Designing a minibinder against a Rho GTPase

The target was a Rho GTPase from Araneidae, with this sequence: MTTKKEDSCIRNDSNDRKSVKILILGDFGIGKTSIIKTYLELDYTPDDEENIFEEYRARIKYNGNEIDVGLYDSSPGPSAPERRKCYPSDVNTVLICFSIPHHESLKSVYNLWIHEVRAHYGKLMPIFLVGLRSDLRLFKSHIDGSHIHFDFRMVEKSEAEDIYIKYHFHGDYMECSAYDRSSVVNVINEAFFAAMRD

The starting minibinder was: MSFEEKIKEDIENFKKLFKEFVKENPGVDLRIAIRQFSELLAYALYGDDFKEGSEFMKEVEENLEEILEEMKEYLKED

This is the structural model for those sequences.
Amino acid sequence: MTTKKEDSCIRNDSNDRKSVKILILGDFGIGKTSIIKTYLELDYTPDDEENIFEEYRARIKYNGNEIDVGLYDSSPGPSAPERRKCYPSDVNTVLICFSIPHHESLKSVYNLWIHEVRAHYGKLMPIFLVGLRSDLRLFKSHIDGSHIHFDFRMVEKSEAEDIYIKYHFHGDYMECSAYDRSSVVNVINEAFFAAMRD
Amino acid sequence: MSFEEKIKEDIENFKKLFKEFVKENPGVDLRIAIRQFSELLAYALYGDDFKEGSEFMKEVEENLEEILEEMKEYLKED
């Protein structure tokens, strides 16, 4: 009921209790900004890759109301003090992201990110696991028939699902791609609904 | 071989492999496919260390229009 406290207020037409903040967290360079820009229908710019923390804003209709949604794009720095600057106190839901072709970004999830998020926000924070670059799964089968034979293996869905179960992530394991806006909308909506249901 | 020479050689290898791919997959969006194919190839060539892969991807992007035109010409031939 903590996130619903504002919705239970008897005040007329106030929007001051109708906001949700979603933290989108993961290693630098995995495509988080591209997902956010795709959701917002904004153009990607080269300067976007230089941000370690940025807030973007959207609105979502829910039960006849418009809810202000903040999307925190967070790529914490290499040190603990910089990482703490990237964990705002007003977060309602966390998306911990990795890049499907990049195993080290998944290792960061279970070696670092989940533990930092739980230490900072506590055990009741809804935390989702999200695989980015899902378009590349479909594309990889075309590469498998090529003349290139390098050691290269994507994160398998089963591998991500095992991590999802082992570390008790909320909801279902989700994947999305900046080339498929509906997949991005689904991820943002699930995070939003988790914040609104509790 | 210098890093710059390696990147240029890998671009030429990318183009050869991508031509085979598009011949087998007519109708793909060439701009998107160039980016997707080259990104996966960068992981295969340079691994999870993104420094070299990022330079490769930057070179592909800087030459995207030239690569695209080359692929369009290739697809016009028998």

All structures and binding effects here were inferred by computation, and none was observed in an experiment.

The first mutant, L41M with Y43D, probably impaired binding severely. The binder's Tyr43 had rested against the target's Pro101, His102 and Phe152, while Leu41 only grazed target Ile148. The mutant had no reliable pose, plausibly because a short, charged aspartate could not replace an aromatic ring.

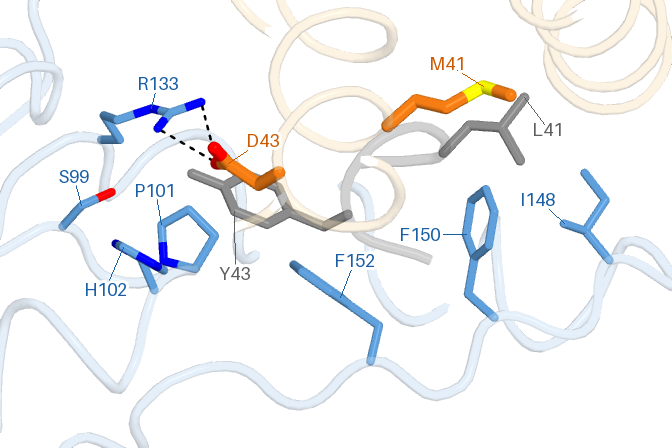
Y43D and L41M near target Pro101, His102, Ile148 and Phe152, with old side chains gray, new ones orange and target residues blue. These views use one predicted model apiece and draw its polar contacts as dashes; the discussion ignores those that don't recur across predictions.

With L17P, F37M and L45F, predicted binding went far down, and the model could not place the binder. Only Phe37 had made substantial contact, with target Phe139 and Ile143. However, proline lacks a backbone hydrogen-bond donor, so Pro17 may have disrupted the binder's first helix.

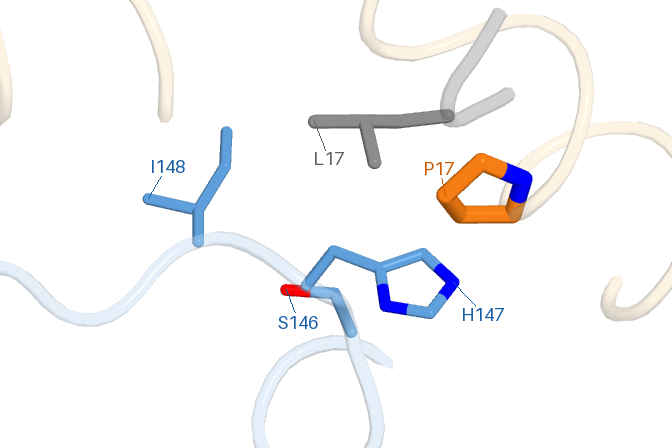
L17P overlaid on the earlier pose, near target Ser146, His147 and Ile148.

Introducing A44V and F50Y increased the predicted affinity. In the binder's second helix, Ala44 had touched target Phe150, whereas valine reached Ile143, His149 and Phe152, perhaps filling that largely hydrophobic patch better. Binder residue 50 moved from target His102 to Phe28, and Glu24 gained a hydrogen bond to target His142. Either mutation could have helped, and both passed into the working design.

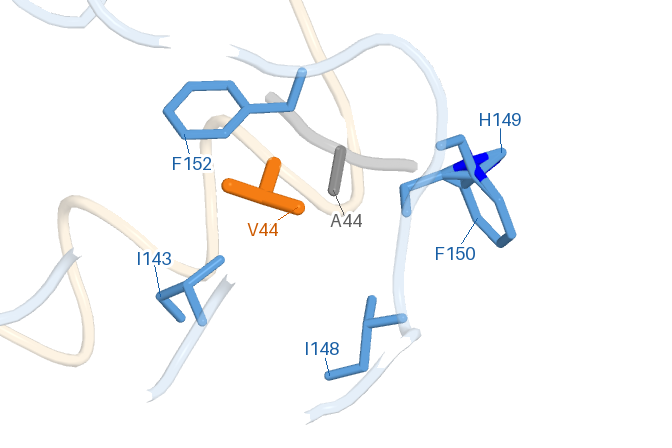
A44V beside target Ile143, His149, Phe150 and Phe152.

For Q36I, Y50P, E55K and D78N, the prediction was much weaker binding than the working design, with no dependable pose. Gln36 had hydrogen-bonded to target Asp135 while lying against Phe139 and Tyr179, and isoleucine could not make that bond. Proline also removed the ring that met target Phe28 and may have strained the third helix. Glu55 and Asp78 had made no lasting contact.

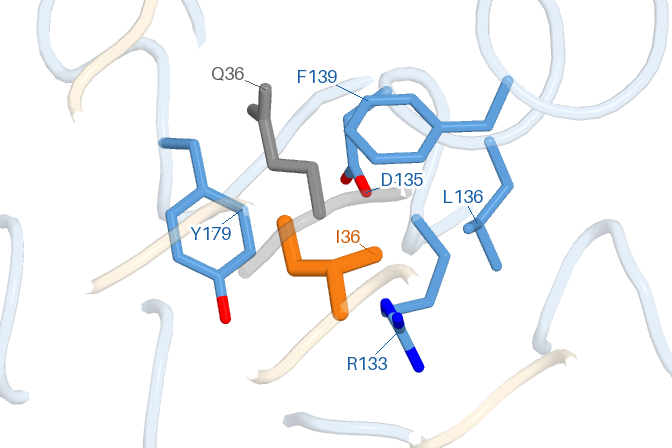
Q36I near target Asp135, Phe139 and Tyr179.

Incorporating Q36D, Y43G and L45A was expected to reduce affinity sharply. No convincing complex emerged. Asp36 would have set a negative charge beside target Asp135, glycine removed the Tyr43 ring, and alanine shortened a leucine that had been touching target Ile148. Any of these could have hurt.

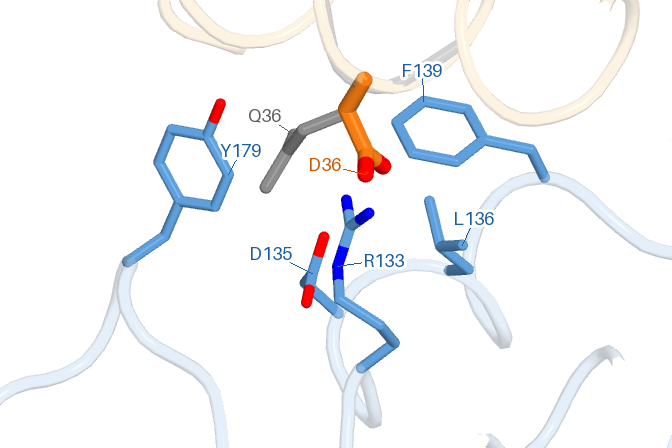
Q36D overlaid on the earlier pose, near target Asp135 and Phe139.

The combination of Q36I, F37M and V44A was predicted to be strongly affinity-reducing, and its pose was uncertain. It gave up the hydrogen bond to target Asp135, the ring against Phe139, His142 and Ile143, and the valine's extra bulk beside Phe152.

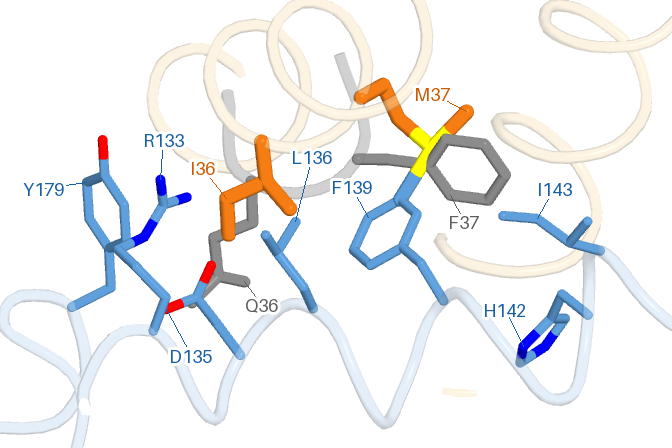
Q36I and F37M near target Asp135, Phe139, His142 and Ile143.

Q36Y with Y43N probably weakened binding greatly, leaving no trustworthy pose. A rigid tyrosine may have fitted poorly where glutamine had reached target Asp135, and asparagine offered little surface to cover target Pro101, His102 and Phe152.

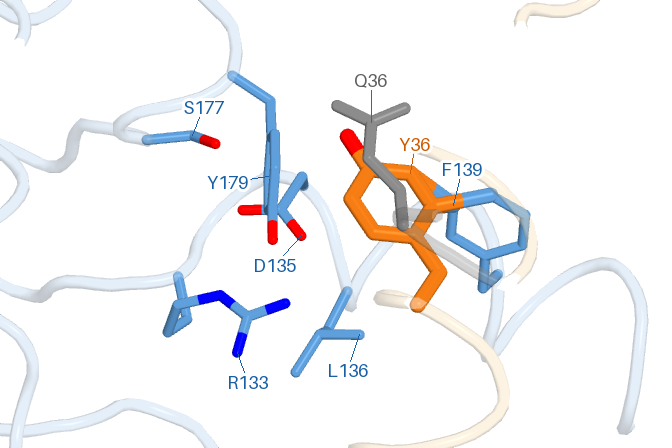
Q36Y near target Asp135, Phe139 and Tyr179.

When Q36Y was paired with E39R, computed binding also fell steeply, and the binder found no settled position. Its Glu39 had formed a salt bridge with target Arg133. Reversing that charge presumably turned attraction into repulsion, though Tyr36 may have shared the blame.

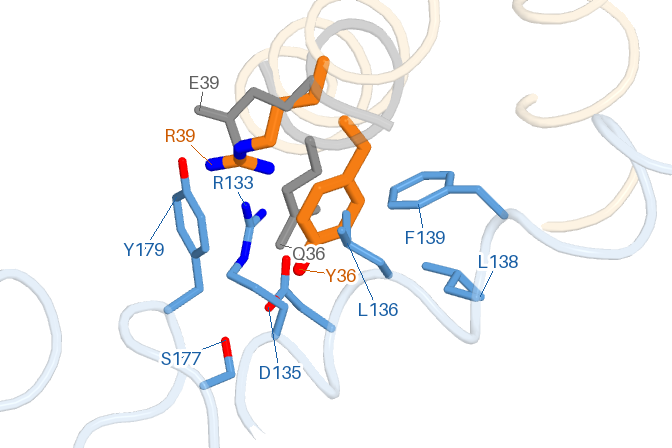
Q36Y and E39R overlaid on the earlier pose, near target Arg133 and Asp135.

Introducing N13E, Q36R and F37M raised the modelled affinity. Arg36 replaced the hydrogen bond to target Asp135 with a salt bridge and lay against Leu136, Phe139 and Tyr179, a setting that suits a long side chain with a positive tip. In the first helix, Asn13 had made no stable contact, but Glu13 hydrogen-bonded to target His147 and touched Ile148. Met37 kept target Phe139 and Ile143 while losing His142, so methionine was tolerable here despite appearing in two poor mutants. All three joined the working design, their separate contributions unknown.

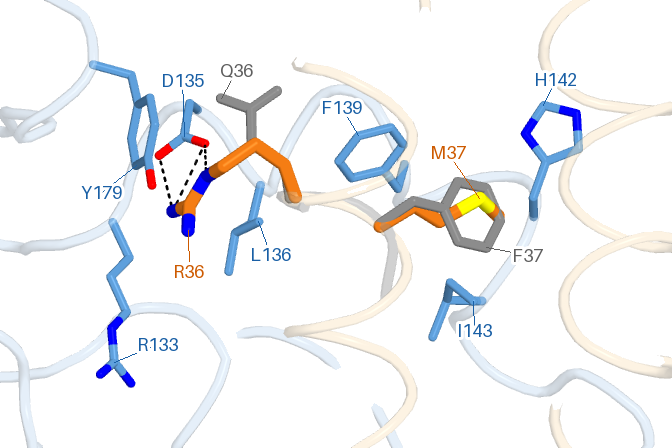
Q36R and F37M near target Asp135, Leu136, Phe139 and Ile143.

The prediction for F21Y, G27N, V44A and K72E was far weaker binding, although a pose survived. Tyr21 kept target Phe139 and His142 but lost Leu138, and binder Glu24 lost its bond to His142. Residue 44 traded target His149 for Phe150 while keeping Phe152, and residues 27 and 72 stayed off the interface. These modest changes did not readily explain so large a drop.

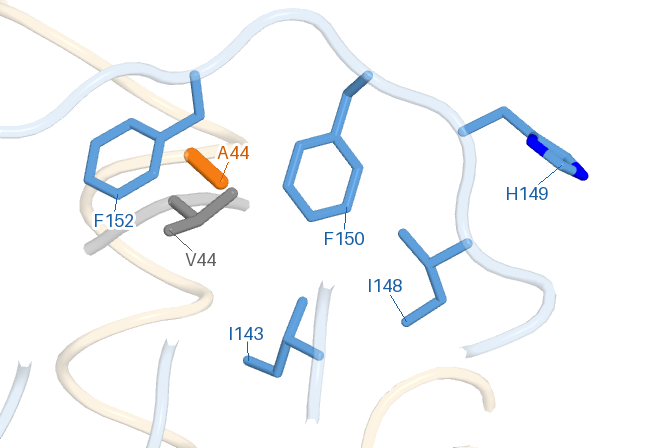
V44A beside target His149, Phe150 and Phe152.

Incorporating F21A, E24D and R36G was expected to cost much of the affinity, and no credible pose remained. The binder lost its ring against target Leu138, Phe139 and His142, along with the arginine that paired with Asp135. The shorter Asp24 may also have fallen short of target His142.

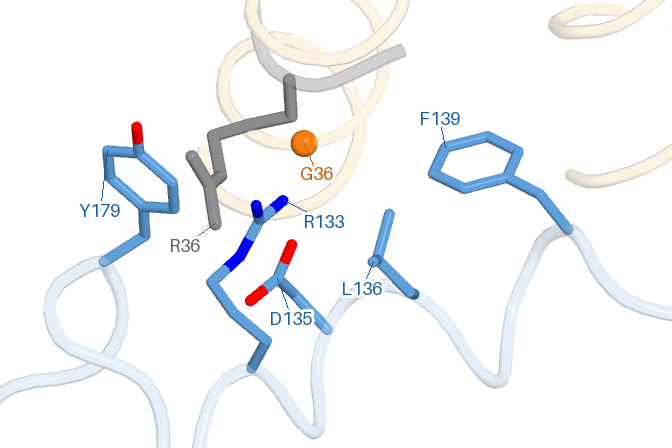
R36G near target Asp135, Leu136, Phe139 and Tyr179.

E24Y, L41H and V44K together were computed to be affinity-reducing. The pose shifted, and Tyr24 touched target Ser146 instead of bonding to His142. His41 gave up target Ile148 and only brushed Phe150, while Lys44 lay against Phe150 and Phe152, probably an awkward place for a charge. Binder Glu13 also lost its hold on target His147 and Ile148.

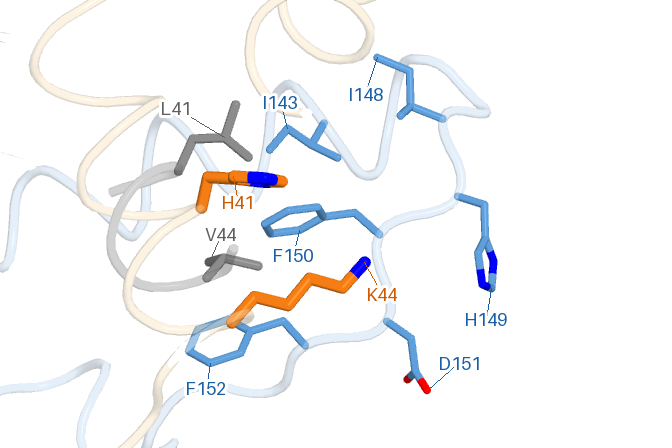
V44K and L41H near target Ile148, Phe150 and Phe152.

E13Q with L40K probably damaged binding badly, and the binder could not be placed reliably. Its Leu40 had nestled among target Pro101, Leu136, Phe139, Ile143, Phe152 and Met154, where burying a lysine would likely be costly. Gln13 also removed the charge from the side chain that bonded to target His147.

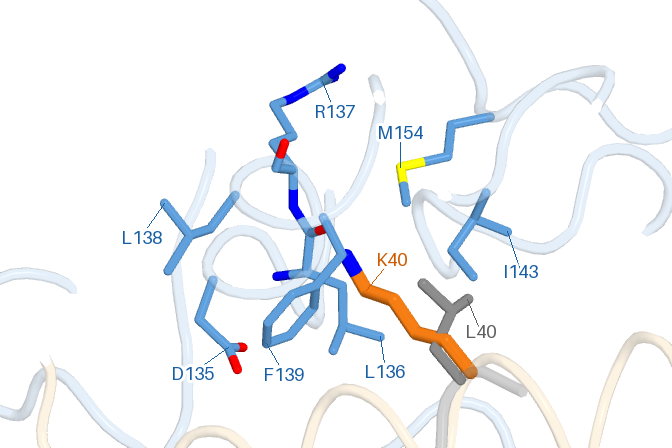
L40K overlaid on the earlier pose, near target Leu136, Phe139, Ile143 and Met154.

With R36K and M37L, predicted binding dropped a long way and the pose became uncertain, although both substitutions were conservative. Lysine kept the charge but lacked arginine's reach and flat, hydrogen-bonding tip for target Asp135. Branched leucine may have fitted target Phe139 and Ile143 less well than methionine. The two effects could not be separated.

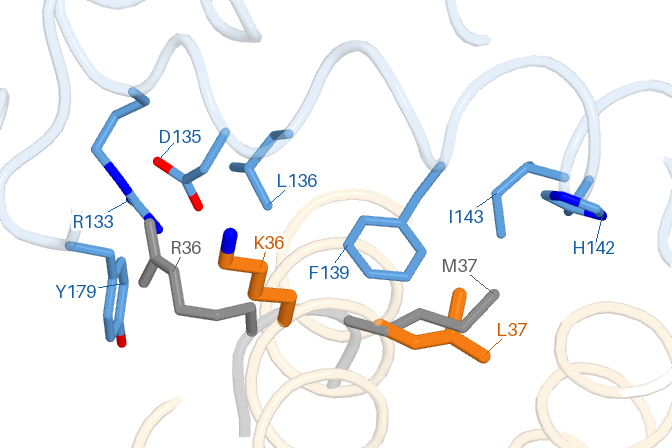
R36K and M37L near target Asp135, Phe139 and Ile143.

Introducing R36A, L41Y and Y50I greatly decreased the predicted affinity, with no well-defined complex. Alanine could neither pair with target Asp135 nor cover Phe139 and Tyr179, and Tyr41 may have crowded target Ile148, where leucine had rested. Tyr50 had no persistent contact to lose at this stage.

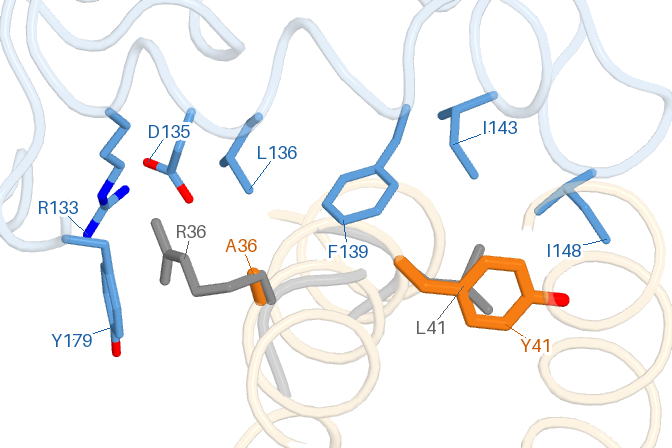
R36A and L41Y overlaid on the earlier pose, near target Asp135, Phe139 and Ile148.

For I7K, D10Y, A33L and K76E, the prediction was improved binding relative to the working design. Asp10 had made no lasting contact, but Tyr10 lay against target Ile148 and Phe150. Leu33 pressed on target Phe139, which alanine had only skimmed. The pose shifted, bringing binder Glu9 to target Ile148 and Glu13 to Ser146, while Met37 lost target Ile143. Residues 7 and 76 stayed clear of the target, so added hydrophobic contact was the likelier explanation. All four were carried forward.

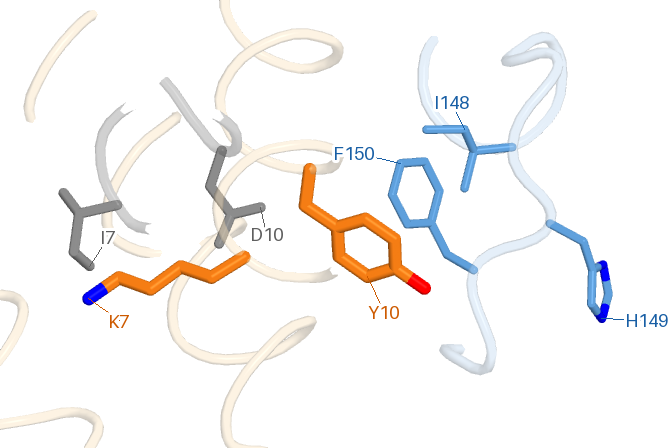
D10Y and I7K, shown with target Ile148, His149 and Phe150.

Incorporating E13Q, E39Q and E61M was expected to reduce affinity severely, and it left no reliable pose. Glu13 had hydrogen-bonded to target Ser146, Glu39 had paired with Arg133, and Glu61 had touched Pro46. All three lost their charge, and the forfeited salt bridge was one plausible cause.

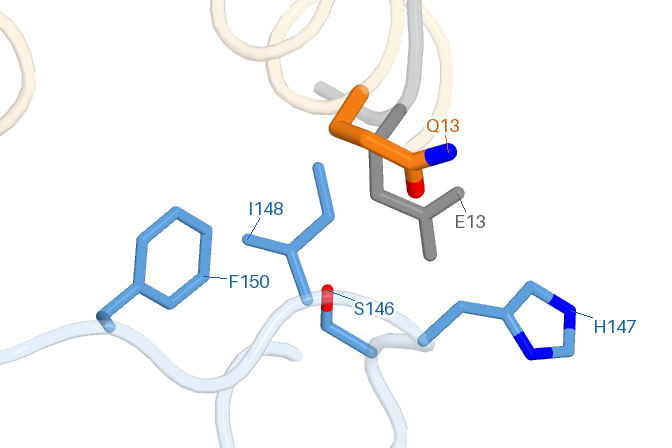
E13Q near target Ser146, Ile148 and Phe150.

The best design overall therefore carried I7K, D10Y, N13E, A33L, Q36R, F37M, A44V, F50Y and K76E. It had a confidently modelled interface and was predicted to bind far better than the starting minibinder.

Its sequence was: MSFEEKKKEYIEEFKKLFKEFVKENPGVDLRILIRRMSELLAYVLYGDDYKEGSEFMKEVEENLEEILEEMKEYLEED

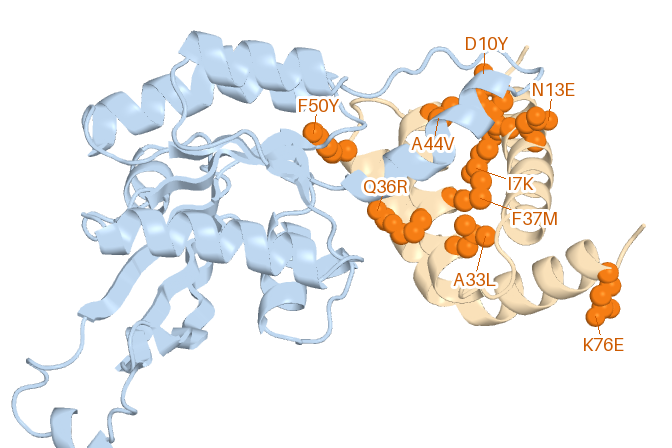
The final complex, with the target pale blue, the binder pale orange and side chains that differ from the start as orange spheres.

So what did this target want? The predictions favored broad hydrophobic cover of its Leu136, Phe139, Ile143, Ile148, Phe150 and Phe152. The binder's second helix supplied Leu40 at the center, supported by Leu33, Met37 and Val44, and its first helix added the rings of Tyr10, Phe14 and Phe21. Tyr43 covered target Pro101 and His102 while hydrogen-bonding to Ser99 and Arg133.

Around that core, the predictions favored complementary polar groups: binder Arg36 for target Asp135, Glu39 for Arg133, Glu13 for Ser146 and Glu24 for His142. In the third helix, Tyr50 bonded to target His102, and Lys58 paired with Asp47 and Glu50.

They disfavored mutants with charges at binder positions 40 or 44, small residues at 43, helical prolines, neutral or reversed charge at 39, or anything tried at 36 besides glutamine and arginine. Because every mutant combined several mutations, these preferences remained inferences about individual positions.